The binder covered a patch of β-strands on its target, where valines lay among arginines and a lysine, and extended onto a proline-rich loop. The target was an Actinomycetes histone acetyltransferase Rv0428c-like SH3 domain-containing protein, or possibly one domain of it.

Target sequence: MRITGSDVGRRVSVRRVLEVGPEGRPVFGDVVGELLSWTDGRLAVRRRDGAVVEVDERALVAGKTVPPPPARRGRRRGAGGDG

Starting minibinder, 72 residues: SKEVVDEVEDLIEEFLENPGMSLRRFLRKMRRIVRHASKRTLKKALKLVEQYLFGRQQRRAARLLRRAIAAN

Folding the sequences together gives this model.
């Protein structure tokens, strides 16, 4: 697990357990977006579409910061951004 | 190209945000996007896979790209 509360304001990709099946097999869900907050054992991640997903820290499996999304080809400014 | 790399990143984000897209469908779309990509472009796509994905999804996507790099 590589992210902490100091990553608030950064873009992250996180994996968490959504449920555990009858044989103890976890079902994972991933979310990518801006880490809005990490308080009281809960993360809030805002997706690109604006939806905010709350993640229980106890269910958190892994997380990492990701780069800002590339400029969408930079059409108005010419060549693509940082690719 | 930069357009291919952007398409790969968009596909990855769609996959992570869309529970209806199977891993098989994701890998099929990835293969189509990169089918004519240069080795350099494939390596950039591989970096994105490693940055965004976890576990089996990461391993399967990385394997696809590494095989394409080796065949190039």
């Amino acid at each position: 697990m590589r992210i902490t509360g100091s990553d608030v304001g950064r873009r992250v990709s996180v994996r968490r357990v959504l449920e555990v099946g009858p044989e103890g097999r976890p079902v994972f869900g991933d979310v990518v977006g801006e880490l809005l907050s990490w308080t009281d054992g809960r993360l809030a991640v805002r997706r690109r579409d604006g939806a905010v997903v709350e993640v229980d820290e106890r269910a958190l499996v892994a997380g990492k910061t990701v780069p800002p999304p590339p400029a969408r080809r930079g059409r108005r400014r010419g060549a693509g951004g940082d690719g | 190209s930069k357009e291919v790399v952007d398409e790969v990143e968009d596909l990855i984000e769609e996959f992570l945000e869309n529970p209806g897209m199977s891993l098989r469908r994701f890998l099929r779309k990835m293969r189509r996007i990169v089918r004519h990509a240069s080795k350099r472009t494939l390596k950039k796509a591989l970096k994105l896979v490693e940055q965004y994905l976890f576990g089996r999804q990461q391993r399967r996507a990385a394997r696809l790209l590494r095989r394409a790099i080796a065949a190039n």

All structures and changes in binding described here were computed, and none was measured. Each candidate was made from the best design so far, called the reference, and compared with it. Residues belong to the binder unless marked as the target's.

## Candidate 1

This candidate had aspartate in place of Tyr52 in helix 3. The tyrosine had hydrogen-bonded to target Arg11, made a backbone hydrogen bond to target Ser13, and rested against target Val32 and Val66. As for this mutation, the binder ended up with weaker predicted binding. No reliable binding position emerged, perhaps because a short, charged side chain could not cover the valines.

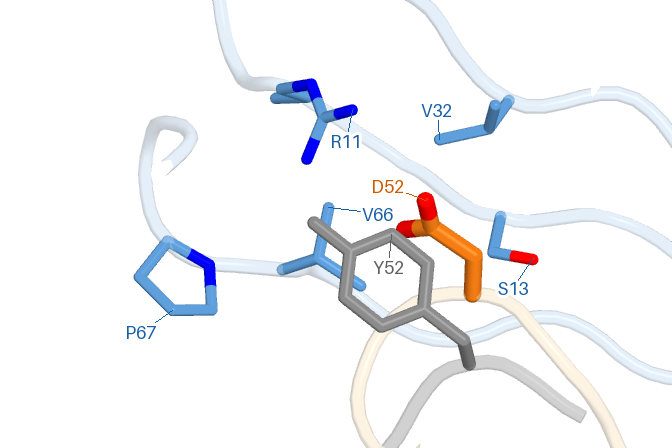
Aspartate (orange) in place of Tyr52 (gray), with target Arg11, Ser13, Val32 and Val66 in blue. Each close-up shows one of several predicted models, with close polar atoms joined by dashes; the text goes by what most predictions agree on, which may be fewer bonds.

## Candidate 2

Phenylalanine in place of Glu9 came with leucine in place of Gln58. Glu9, in helix 1, had lain against target Pro70, while Gln58, in helix 4, only grazed target Lys64. Here the pair lowered predicted binding. The complex was too uncertain to explain the loss or assign it to either mutation.

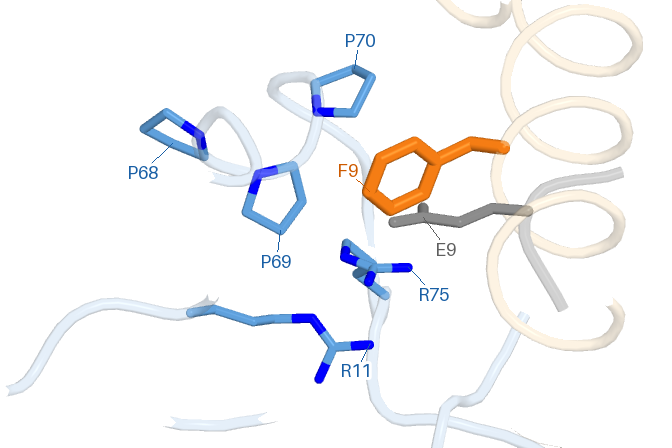
Phenylalanine in place of Glu9, with target Arg11, Pro68, Pro69 and Pro70.

## Candidate 3

The mutations were asparagine in place of Glu17 and phenylalanine in place of Tyr52. Glu17, in helix 1, had touched target Val32 and Arg47, and Tyr52 had bonded to target Arg11 and Ser13 beside the valines. With both made, binding was expected to be far better, and this became the reference.

Asn17 kept the old contacts, reached target Val31 and hydrogen-bonded to the backbone of target Val32. Phe52 retained the backbone bond and valine contacts, and leaned on target Arg11 without a hydrogen bond. The amide's bond to the strand, the more hydrophobic ring, or both could have explained the gain.

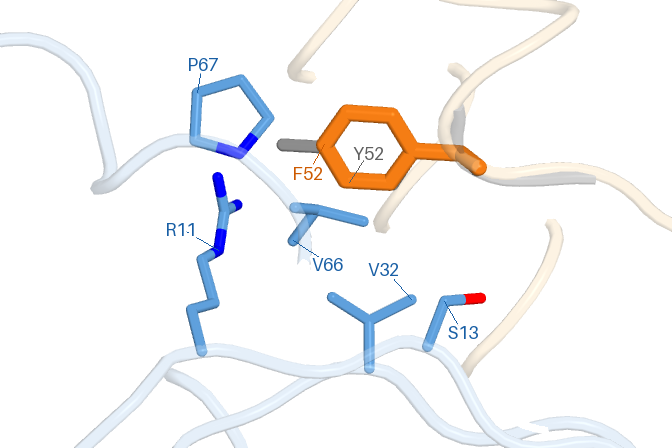
Phenylalanine in place of Tyr52, with target Arg11, Ser13, Val32 and Val66.

## Candidate 4

Threonine went in place of Phe54, a loop residue that had spread across target Ser13, Val14, Arg15, Ala62, Gly63 and Lys64. As for threonine, predicted binding ended up far worse. The binder could not be placed with confidence, and a small polar side chain probably left much of this strand surface bare.

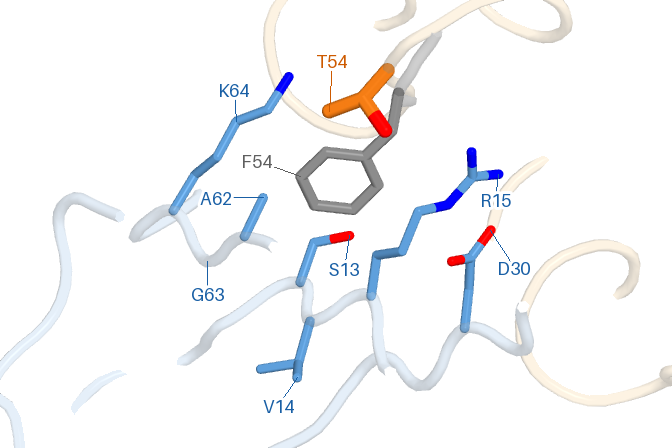
Threonine in place of Phe54, laid onto the reference pose, with target Ser13 to Arg15 and Ala62 to Lys64.

## Candidate 5

This candidate combined glutamine in place of Lys2 with phenylalanine in place of Glu13, both in helix 1. Lys2 had no lasting target contact, whereas Glu13 had formed salt bridges with target Arg11 and Arg48 and touched target Val32. Here the mutations sharply lowered modelled binding. No dependable complex resulted, and removal of the salt bridges seemed the likelier cause.

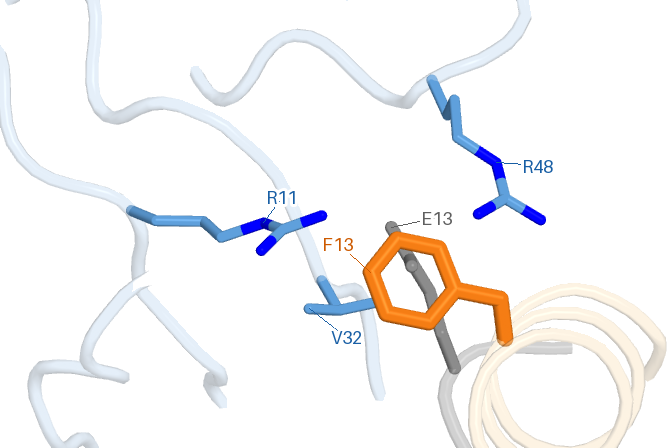
Phenylalanine in place of Glu13, with target Arg11, Val32 and Arg48.

## Candidate 6

Threonine was put in place of Asn17, which had bonded to the backbone of target Val32 and touched target Val31 and Arg47. With this change, predicted binding was far poorer. Thr17 merely brushed target Arg47, suggesting that its shorter, branched side chain could not reach the strand backbone.

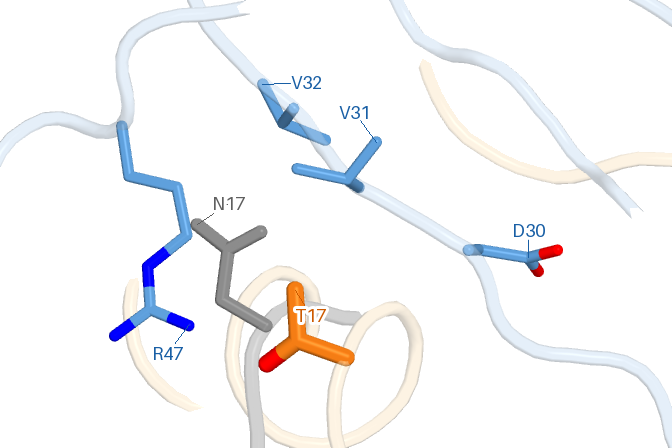
Threonine in place of Asn17, with target Val31, Val32 and Arg47.

## Candidate 7

Glutamine in place of Lys2, which had no persistent partner on the target, was tried alone. As for this mutation, computed binding ended up about as before, and the reference stayed. Gln2 made no steady contact either, which pointed to the Glu13 mutation as the source of the loss in candidate 5.

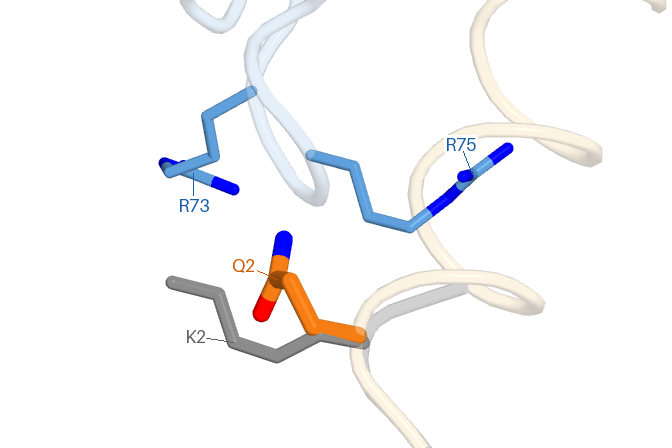
Glutamine in place of Lys2, with target Arg73 and Arg75.

## Candidate 8

Glutamate in place of Asp10 accompanied aspartate in place of Leu53. Asp10, in helix 1, had formed a salt bridge with target Arg48, and Leu53, in the loop, a backbone hydrogen bond with target Lys64. Here the pair greatly reduced predicted binding. The binder's placement became uncertain. Either the longer acid or the new charge beside the backbone bond might have disturbed the fit.

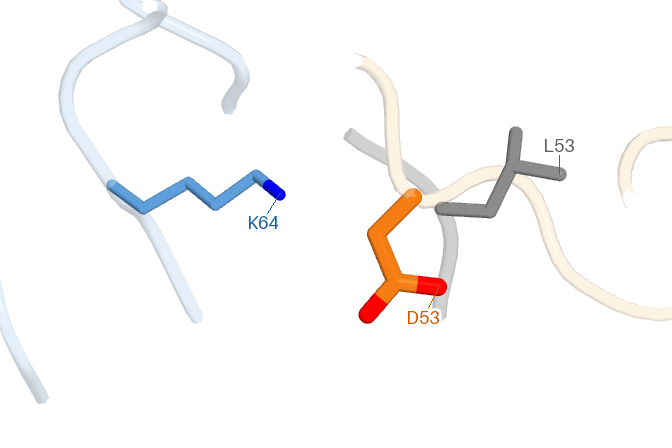
Aspartate in place of Leu53, with target Lys64.

## Candidate 9

Alanine stood in place of Phe54, which had covered the target's strands around Val14 and Gly63. With alanine there, binding was expected to be much poorer. No convincing arrangement was found, presumably because a methyl group supplied little of the ring's contact surface.

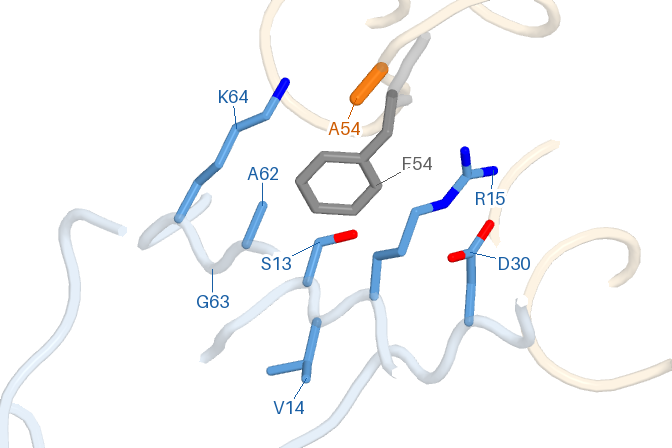
Alanine in place of Phe54, laid onto the reference pose, with target Ser13 to Arg15 and Ala62 to Lys64.

## Candidate 10

This candidate carried tyrosine in place of Glu13, the salt-bridge partner of target Arg11 and Arg48. As for tyrosine, modelled binding ended up far worse. Tyr13 hydrogen-bonded to target Arg11 and lay against target Val32 and Arg48, while Phe52 lost contact with target Arg11. These neutral contacts apparently could not replace a negative charge between two arginines.

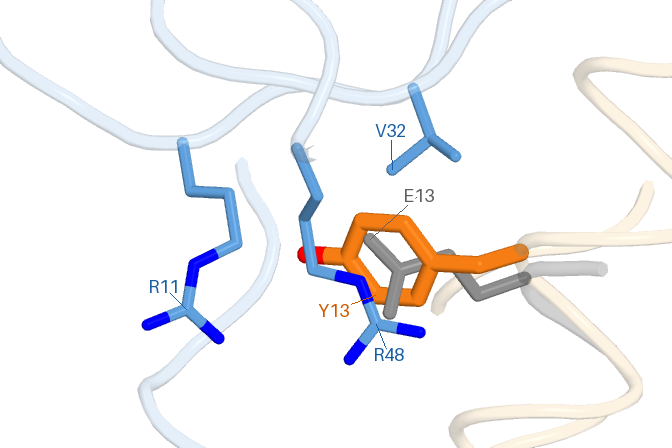
Tyrosine in place of Glu13, with target Arg11, Val32 and Arg48.

## Candidate 11

Leucine went in place of Phe54, which had spanned target Ser13 to Arg15 and Ala62 to Lys64. Here the mutation lowered predicted binding by a wide margin. The complex was again poorly defined. Taken with threonine and alanine, this suggested that the site needed a broad, flat ring as well as hydrophobicity.

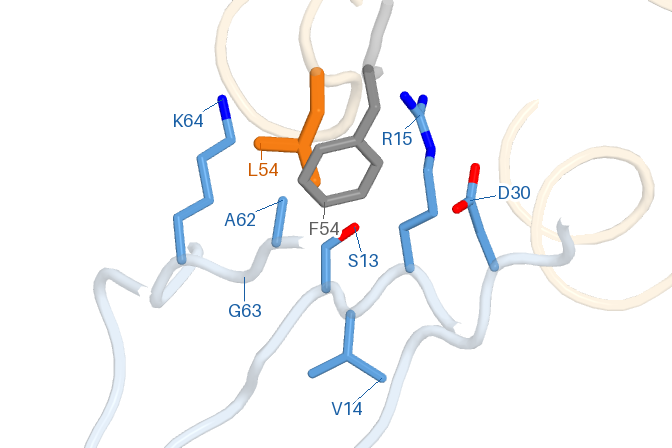
Leucine in place of Phe54, with target Ser13 to Arg15 and Ala62 to Lys64.

## Candidate 12

The mutation was asparagine in place of Asp10, which had paired its charge with target Arg48. With the amide, binding was expected to be comparable, and the reference kept aspartate. Asn10 hydrogen-bonded to the same arginine, so a neutral polar contact seemed sufficient here.

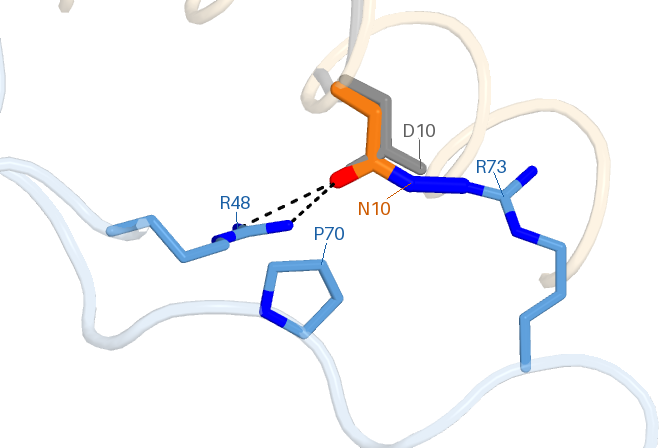
Asparagine in place of Asp10, with target Arg48, Pro70 and Arg73.

## Candidate 13

Glutamine in place of Glu13 was paired with glutamine in place of Glu50. Glu13 had bridged target Arg11 and Arg48, and Glu50, in helix 3, had made a backbone hydrogen bond to target Lys64. As for this pair, predicted binding ended up much weaker. Gln50 kept its bond, but Gln13 only rested against target Arg48. The lost salt bridges were the likelier explanation, though a cost from neutralizing Glu50 could not be excluded.

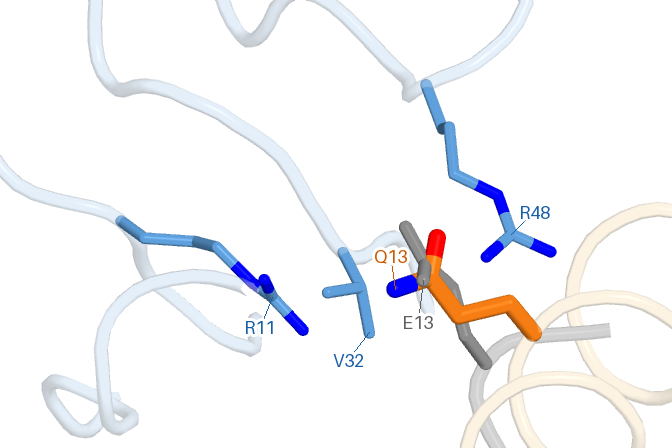
Glutamine in place of Glu13, with target Arg11, Val32 and Arg48.

## Candidate 14

Glutamine was put in place of Glu9, which in the reference had formed a salt bridge with target Arg11. Here the mutation raised predicted binding, and the candidate became the reference.

Gln9 hydrogen-bonded to the backbone of target Pro68 and sat against target Pro70. Gln51 gained contact with target Val66, Phe52 lost contact with target Arg11, and Glu13 stopped packing against target Arg48 but kept both salt bridges. Engaging the proline-rich loop plausibly outweighed the losses.

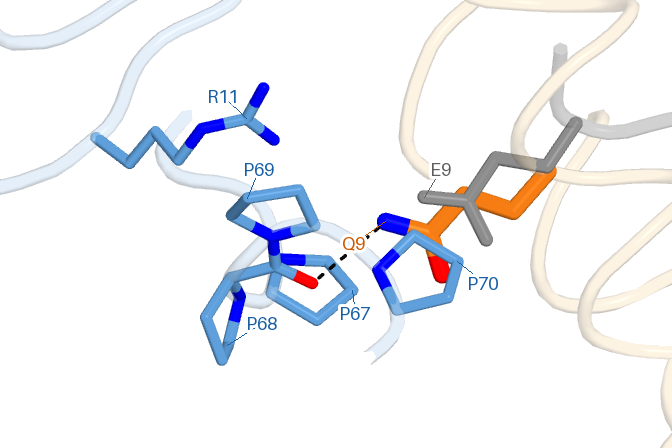
Glutamine in place of Glu9, with target Arg11 and Pro67 to Pro70.

## Candidate 15

This candidate had methionine in place of Glu13, which had still linked target Arg11 and Arg48 beside target Val32. With methionine there, binding was expected to be far poorer. No trustworthy complex emerged. As with the other replacements at this position, the missing charge was the probable cause.

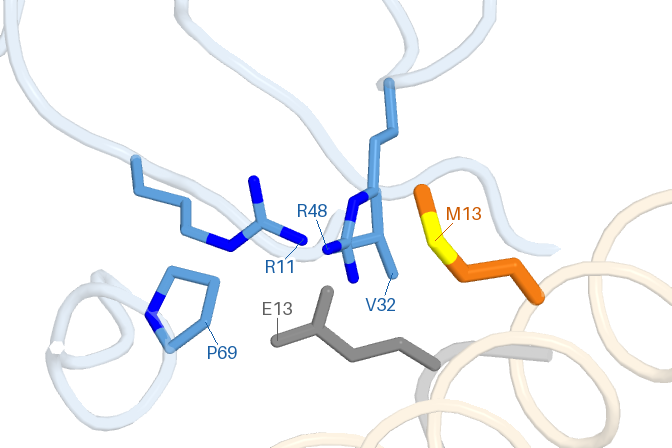
Methionine in place of Glu13, with target Arg11, Val32 and Arg48.

## Candidate 16

Methionine went in place of Leu53, whose contact had been a backbone hydrogen bond to target Lys64. As for methionine, the binder ended up with better predicted binding and became the reference. Met53 made the same bond, so the contacts did not explain the gain.

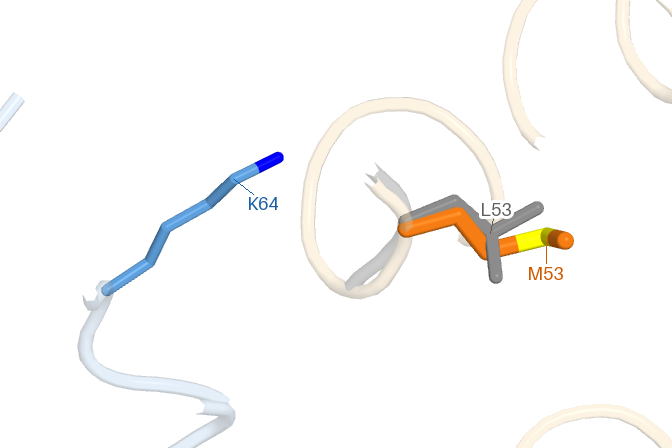
Methionine in place of Leu53, with target Lys64.

## What the predictions favored

The best design was candidate 16, with glutamine in place of Glu9, asparagine in place of Glu17, phenylalanine in place of Tyr52 and methionine in place of Leu53. It was predicted to bind far better than the start, through a confidently modelled interface.

Final sequence: SKEVVDEVQDLIEEFLNNPGMSLRRFLRKMRRIVRHASKRTLKKALKLVEQFMFGRQQRRAARLLRRAIAAN

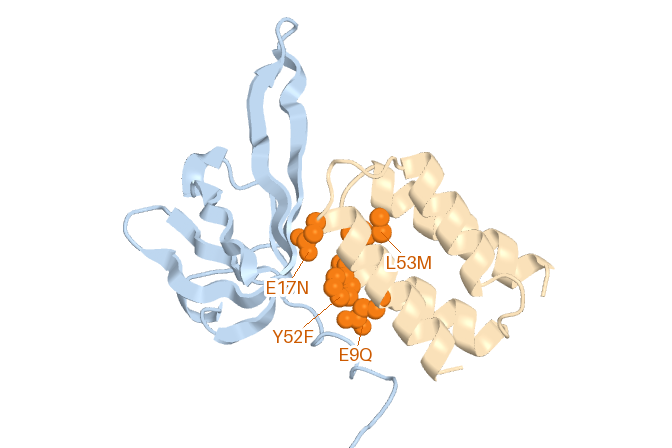
The final complex, with the target pale blue, the binder pale orange and the side chains that differ from the start as orange spheres.

Along helix 1, the predictions favored glutamate at position 13 between target Arg11 and Arg48. They also favored amides able to reach the target's backbone: Asn17 at target Val32 and Gln9 at target Pro68. Position 10 accepted aspartate or asparagine beside target Arg48.

In helix 3 and the following loop, they favored phenylalanine at 54 across the strands, an aromatic ring at 52 over target Val32 and Val66, and methionine over leucine at 53. Backbone hydrogen bonds tied this segment to target Ser13 and Lys64. The predictions argued against an uncharged residue at 13, threonine at 17, aspartate at 52 and a smaller, nonaromatic side chain at 54.